# Nanobody substitutions against a Planctomycetota protein

The target is the Verruc_Plancto-restricted protein from Planctomycetota bacterium.

Target sequence: MNDALEERLGTLCRRDPRYTRNAYTFVLEALDRTIQRLEAARTTSRHVGGKELLAGIRDFGRERFGPMAKEVFNHWGVLATEDFGQIVFNMISIGLLQRRPQDSIQDFADGYDFERVFERDYRVRVPWEELKS

Starting nanobody: QVQLVESGGGLVQAGGSLRLSCGASGTILSLFNAGWYRQASGKQRELVASIFVTGRTDYADSVKGRFTISRDNAKNTVYLQMNSLKPEDTAVYYCKASELSLSGDLDYWGQGTQVTVSS

The two are predicted to dock like this:
Amino acid sequence: MNDALEERLGTLCRRDPRYTRNAYTFVLEALDRTIQRLEAARTTSRHVGGKELLAGIRDFGRERFGPMAKEVFNHWGVLATEDFGQIVFNMISIGLLQRRPQDSIQDFADGYDFERVFERDYRVRVPWEELKS
Amino acid sequence: QVQLVESGGGLVQAGGSLRLSCGASGTILSLFNAGWYRQASGKQRELVASIFVTGRTDYADSVKGRFTISRDNAKNTVYLQMNSLKPEDTAVYYCKASELSLSGDLDYWGQGTQVTVSS
């Protein structure tokens, strides 16, 4: 258990009660996974902007929660991709997460819809229901 | 200014154990992702073990079950316990700490400590 992290999560939740501890730790793990993927791909840019992080969150959310990802996110207080942006910038505001000049909360205005992204995969995986009837 | 200092390297017989330490000054290391990398002569630097800020750990396949990464927040130190050492573990071991950041550009490295495993 990381006591320094737990103290910072407590501060975050007190300052902004919209989001749970799990929302913050999920984003931190998604960020780490996204950085690892970019490093392995050896791209010309290693910058993880909001758009790259949102793609990582989508993929990690599918991996961890499958078709239930939207429901889990909603339980955490996360209703749209903009909430992930707010979570990131909440962490920046207390020094838990560092910001570069090119980092902007507007990068999280990617706008993918949780229902479309996560429930679309679920509907595709119910083959009997795909038939016309 | 962030500074990382490794210690605990040395010469050891195959089958032996060593514990590497990575101490930090100028920051709270517990709020960083941390890891150990190694570089054998003539080879690329490779990840050995990492410890995420939430406590999750990852290991290279070649060291799983033999090496353990851990963190002591009170001492601002990250450890690598290396057991059942083999000659192929011979390398310079580097501590890396990464700031939590939207970019992966804020990495800090120690100067390295030599580990030599004799057959």

All structures and binding effects described here are computed, not measured.

## CDR3 and the target loop around Gln98

The starting nanobody is the initial reference, the design each mutant is built on and compared with. Asn33→Glu/Ser101→Phe/Gly104→Asn replaces residues that only graze the target, near its Asp32, Gln98 and Arg46, respectively. The mutant scores below the reference. Phe101 rests on target Gln98, but binder Thr54 loses its hydrogen bond to target Glu29, suggesting a disturbance that reaches CDR2.

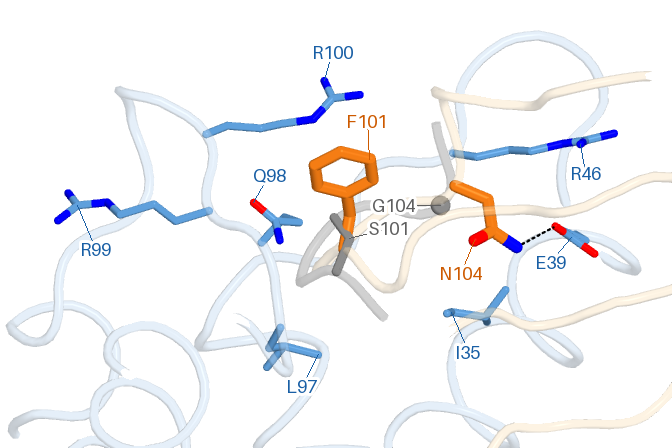
Ser101→Phe and Gly104→Asn near target Arg46 and Gln98, with old side chains gray, new ones orange and target residues blue. Each close-up shows one of several predicted models, with close polar atoms joined by dashes; the text counts only contacts that most of the models share.

Leu100→Trp enlarges a residue that sits against target Leu28, Leu96 and Leu97 and pairs backbones with target Gln98. Predicted binding is far weaker. No reliable pose emerges; the indole may be too bulky for this leucine patch.

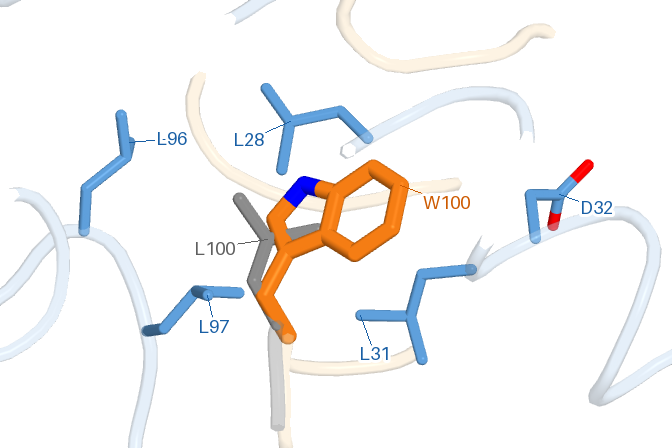
Leu100→Trp beside target Leu28, Leu96 and Leu97.

Next is Leu102→Asn/Ser103→Gly/Gly104→Leu. Leu102 contacts target Val88, Leu97 and Asp103, Ser103 hydrogen-bonds to target Arg100, and Gly104 is peripheral. This mutant scores far below the reference. Asn102 engages only target Val48, the Arg100 bond disappears, and Leu104 finds no steady partner. Losing the hydrophobic side chain at 102 is a likely contributor, though it is not tested alone.

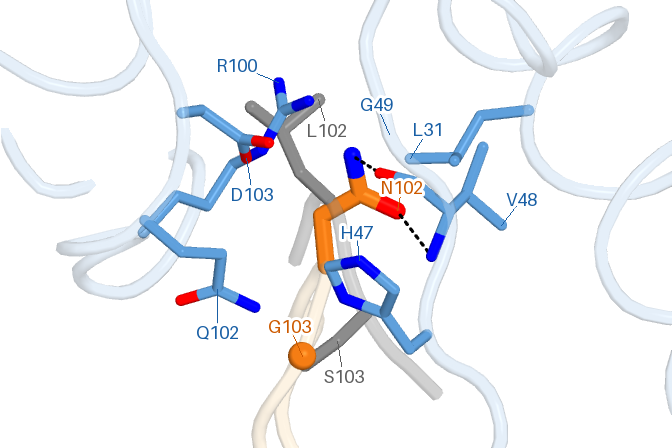
Leu102→Asn and Ser103→Gly near target Val48, Arg100 and Asp103.

Ser101→Asp puts a charge where serine brushes target Leu31, Ile35, Leu97 and Gln98. The substitution is computed to be unfavorable. Aspartate lies against target Gln98, while binder Leu100 slips off target Leu97. A carboxylate may be costly in these partly nonpolar surroundings.

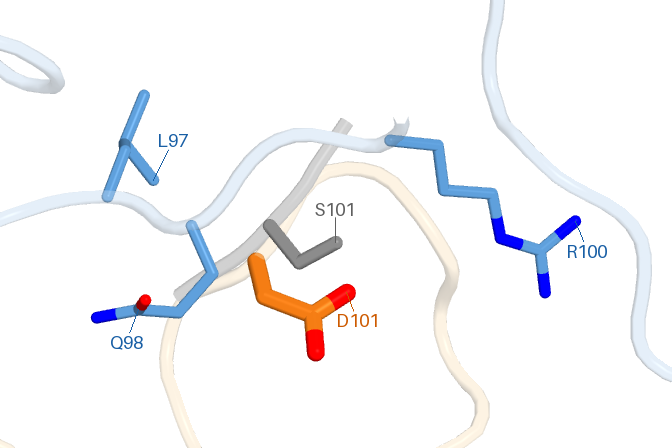
Ser101→Asp beside target Leu97, Gln98 and Arg100.

## Contacts across the three CDRs

Ser30→Thr/Arg56→Leu/Glu99→Asn alters every CDR. The Ser30 backbone bonds to target Asn2, Arg56 forms salt bridges with target Glu29 and Asp32, and Glu99 leans on target Gln98. The mutant is predicted to bind more weakly. Leu56 still touches Glu29 but cannot pair with its charge, and the Asn2 and Gln98 contacts of the other two positions lapse. Any of these losses could matter.

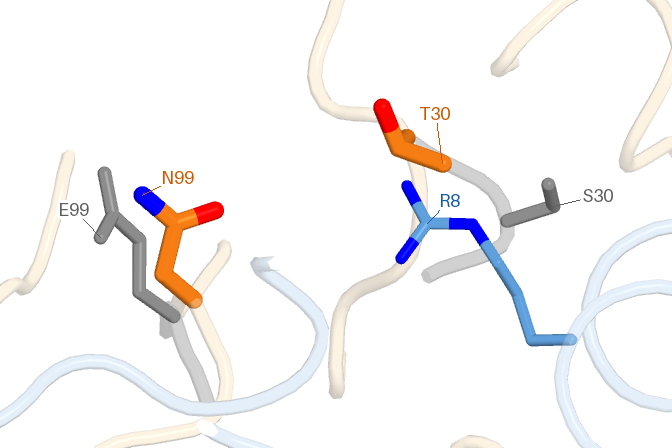
Ser30→Thr and Glu99→Asn with target Arg8, the old binder superimposed on the new pose.

In Leu31→Glu/Phe52→Tyr/Ser103→Thr, the original leucine touches target Ala4 and Arg8, the phenylalanine covers target Leu28, Glu29 and Asp32, and the serine bonds to target Arg100. The combination is computed to be strongly unfavorable. Without a dependable pose, the cause stays unassigned.

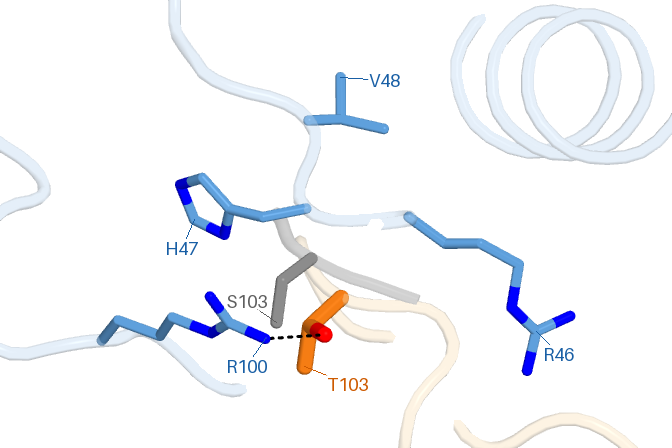
Ser103→Thr near target His47, Val48 and Arg100.

Glu99→Leu/Leu102→Phe/Asp105→Tyr changes the residues against target Gln98 and Val88, plus an aspartate skimming target Arg46. It scores below the reference. Leu99 keeps the Gln98 contact, Phe102 reaches target Gly49 and Phe108, and Tyr105 hydrogen-bonds to target Asp32. However, binder Val53 and Leu100 lose target Leu5 and Leu96, respectively, so the new contacts may come at the expense of fit elsewhere.

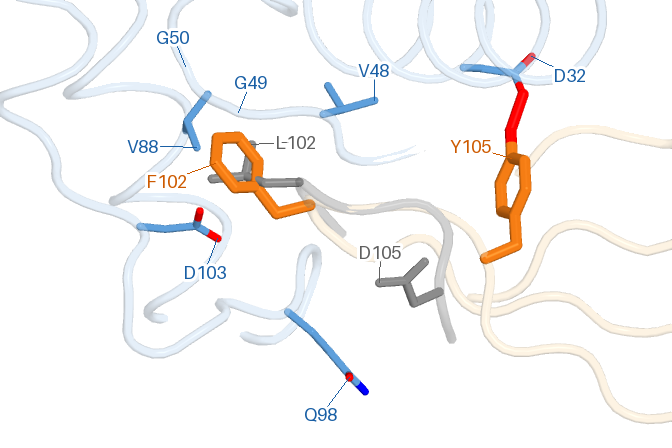
Leu102→Phe and Asp105→Tyr with target Asp32, Gly49, Val88 and Gln98.

Ser30→Ala/Leu102→Ile/Leu106→Ile involves residues touching target Asn2, Val88 and Gln98, respectively. The mutant is predicted to bind more tightly and becomes the reference. Ala30 retains the backbone bond, while Ile106 has no steady contact. Ile102 meets target Arg99, Asp103 and Phe108 and pairs backbones with target Gln98, as binder Ser103 takes over its former pairing with target Val48. The β-branched isoleucine may reseat the loop, but the three effects cannot be separated.

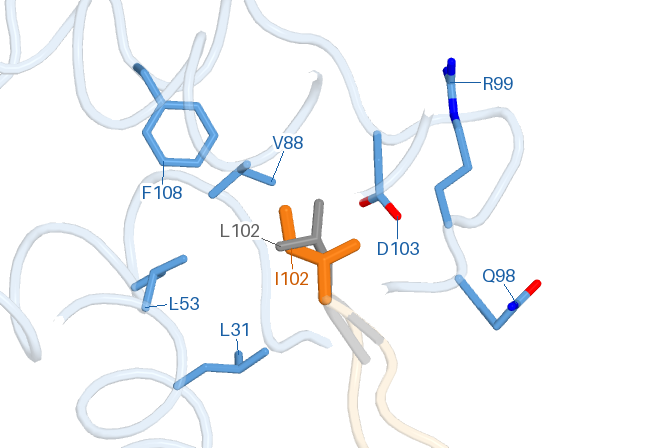
Leu102→Ile among target Val88, Gln98, Asp103 and Phe108.

## CDR2, CDR3 and the target helix around Leu28

Phe52→Thr removes the ring lying across target Leu28, Glu29 and Asp32. Binding is predicted to weaken. Threonine reaches only Asp32 and is probably too small to cover this helical face.

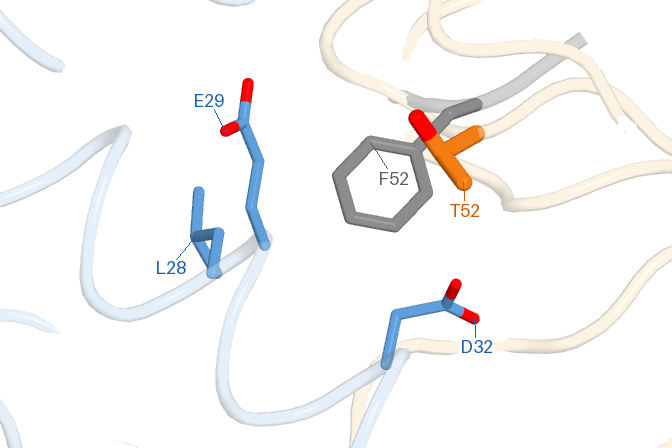
Phe52→Thr beside target Leu28, Glu29 and Asp32.

Val53→Thr/Leu100→Ile/Ser103→Asp changes residues whose backbones bond to target Asn2, Gln98 and Val48, respectively; Leu100 also touches target Leu97, and Ser103 target Arg100. The mutant scores far below the reference and yields no trustworthy pose. Branching at 100 or a new acid near target Asp103 could be responsible.

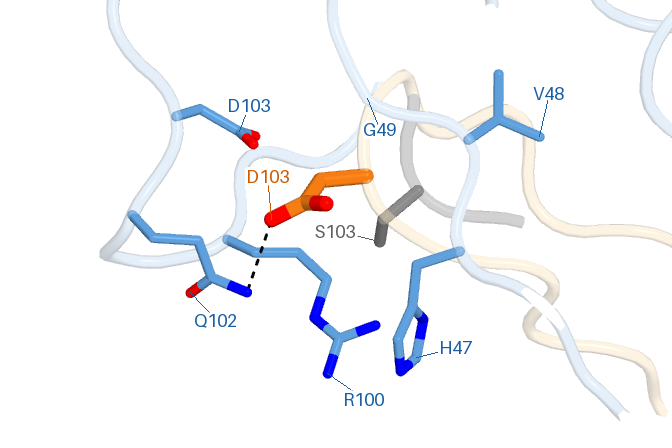
Ser103→Asp near target Val48, Arg100 and Asp103.

With Thr54→Val/Leu100→Phe/Ser101→Asp, a threonine hydrogen-bonded to target Glu29 is replaced along with residues resting on target Leu97 and Gln98. This is computed to be highly unfavorable. The pose is uncertain, but valine lacks a hydroxyl, and Asp101 is unfavorable alone in the starting nanobody.

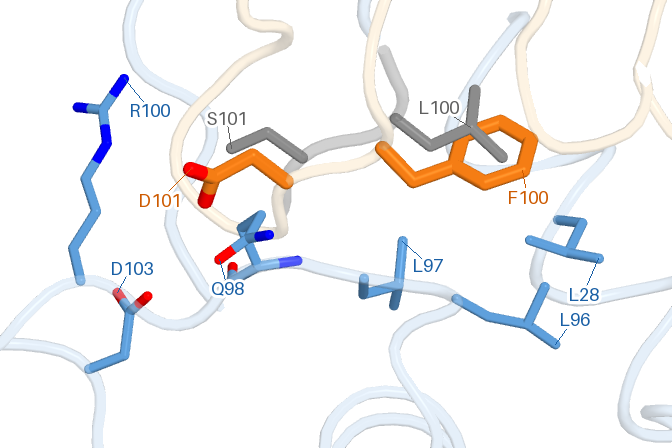
Leu100→Phe and Ser101→Asp near target Leu28, Leu97 and Gln98.

Leu100→Phe alone isolates the position against target Leu97 and Gln98. It is predicted to bind much more weakly. The new residue keeps those contacts and adds target Leu28, yet binder Thr54 and Asn73 lose hydrogen bonds to target Glu29 and Asp3. In this loop context, accommodating the ring may shift the rest of the nanobody.

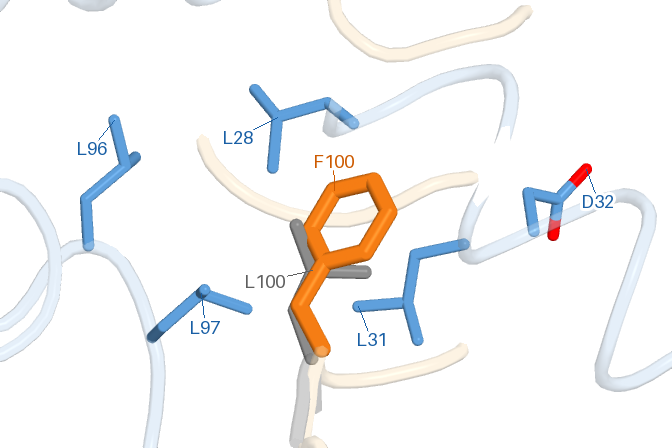
Leu100→Phe among target Leu28, Leu96 and Leu97.

Phe52→His exchanges the ring over target Leu28, Glu29 and Asp32 for a more polar one. The mutant scores level with the reference and is not retained. Histidine covers the same residues, suggesting that a flat ring matters more here than hydrophobicity.

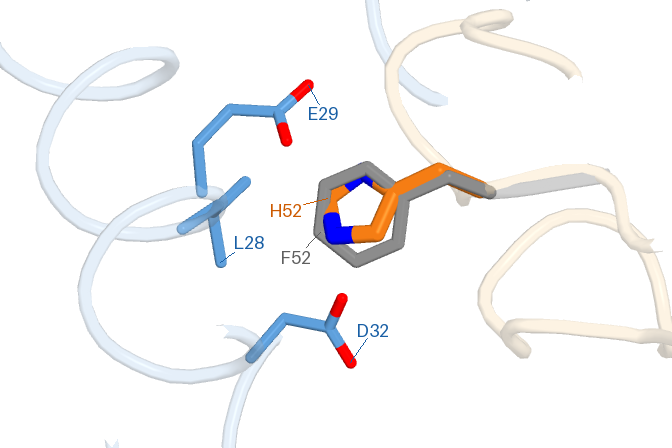
Phe52→His beside target Leu28, Glu29 and Asp32.

Leu100→Phe/Ser101→Trp/Asp105→Met replaces the residues on target Leu97 and Gln98, together with an acid now close to target Asp32. Predicted binding is essentially unchanged, and the reference stays. Trp101 spreads over target Gln98, Arg99 and Arg100, and Met105 touches Asp32 without charge repulsion. One or both apparently offset the cost of Phe100.

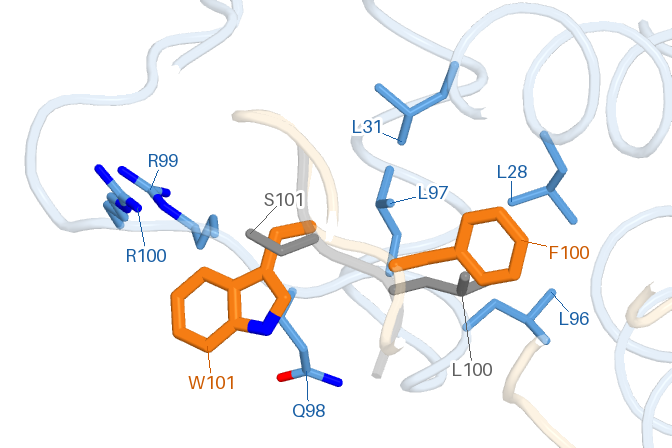
Leu100→Phe and Ser101→Trp with target Leu28, Leu97, Gln98 and Arg100.

## CDR1 and the interface rim

Phe32→Gly removes a CDR1 side chain with no stable target contact. The mutant scores above the reference and replaces it. Glycine makes no steady contact either, though binder Ser101 now bonds to the target Gln98 backbone in place of binder Ile102. Direct contacts do not explain the gain; the loops may settle differently.

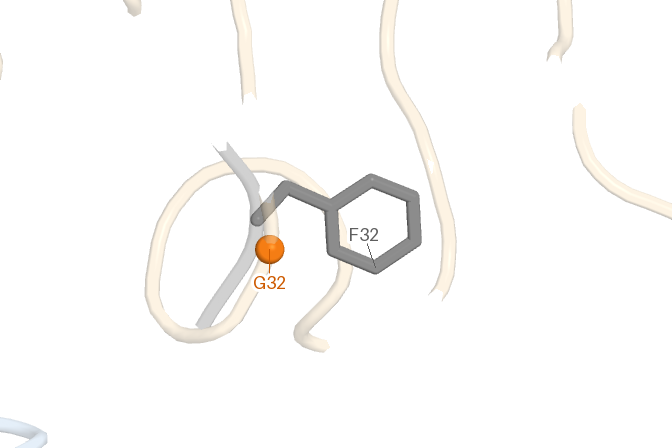
Phe32→Gly, with no target residue near enough to draw.

Asp105→Asn neutralizes a residue that now just brushes target Ile35 and Arg100. The substitution is computed to be favorable and is carried forward. Asparagine touches them just as lightly, so the likely benefit is less negative charge near target Asp32.

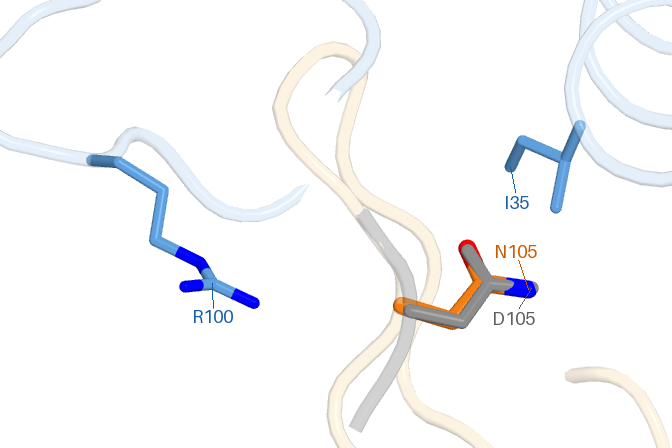
Asp105→Asn near target Ile35 and Arg100.

In Thr27→Ile/Leu31→Phe/Ser103→Gly, the threonine grazes target Arg8, the leucine contacts target Ala4, Arg8 and Leu96, and the serine hydrogen-bonds to target His47, Val48 and Asp103. The mutant scores about the same and is not kept. Phe31 preserves the leucine's partners, Ile27 has no steady partner, and Gly103 loses the hydrogen bonds. The contacts do not explain why this costs so little.

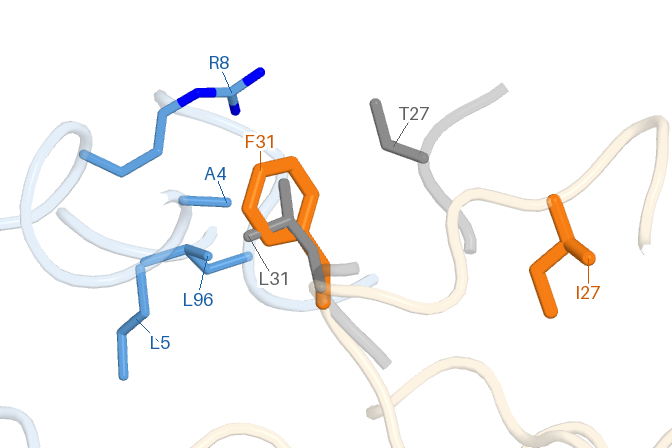
Leu31→Phe and Thr27→Ile near target Ala4, Arg8 and Leu96.

## The whole interface

The best design carries Ser30→Ala/Phe32→Gly/Leu102→Ile/Asp105→Asn/Leu106→Ile. Its modelled pose is confident, and it is predicted to bind far more tightly than the starting nanobody.

Final sequence: QVQLVESGGGLVQAGGSLRLSCGASGTILALGNAGWYRQASGKQRELVASIFVTGRTDYADSVKGRFTISRDNAKNTVYLQMNSLKPEDTAVYYCKASELSISGNIDYWGQGTQVTVSS

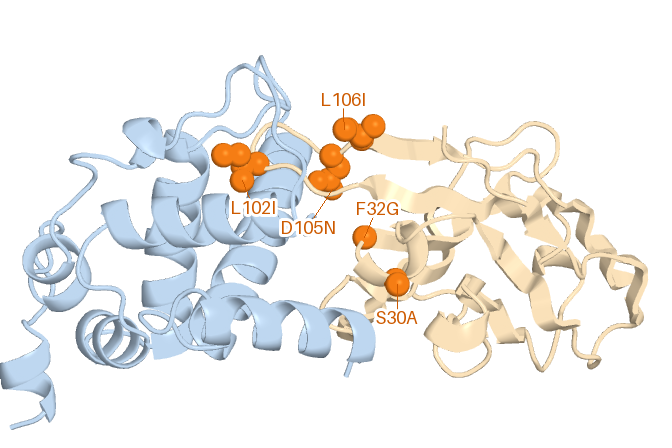
The final complex, with the target pale blue, the binder pale orange and side chains that differ from the start as orange spheres.

The predictions favor a CDR3 that hydrogen-bonds through its backbone to the target loops around Val48 and Gln98, with medium-sized aliphatic side chains at 100 and 102. Leucine suits 100, while Ile102 finishes against target Leu31, Leu53, Val88 and Phe108. In CDR2, they favor phenylalanine or histidine at 52, with Thr54 and Arg56 supplying a hydroxyl and a positive charge to the acidic patch of target Glu29 and Asp32. In CDR1, they favor a hydrophobic residue at 31 and glycine over phenylalanine at 32. At the rim, neutral Asn105 is preferred to aspartate.

Taken singly, aromatic residues at binder position 100, aspartate at 101 and threonine at 52 are all predicted to weaken binding and are best avoided. A polar residue at 102, an acid at 31 or 103, and loss of Arg56 also look risky, though that evidence comes only from combined substitutions.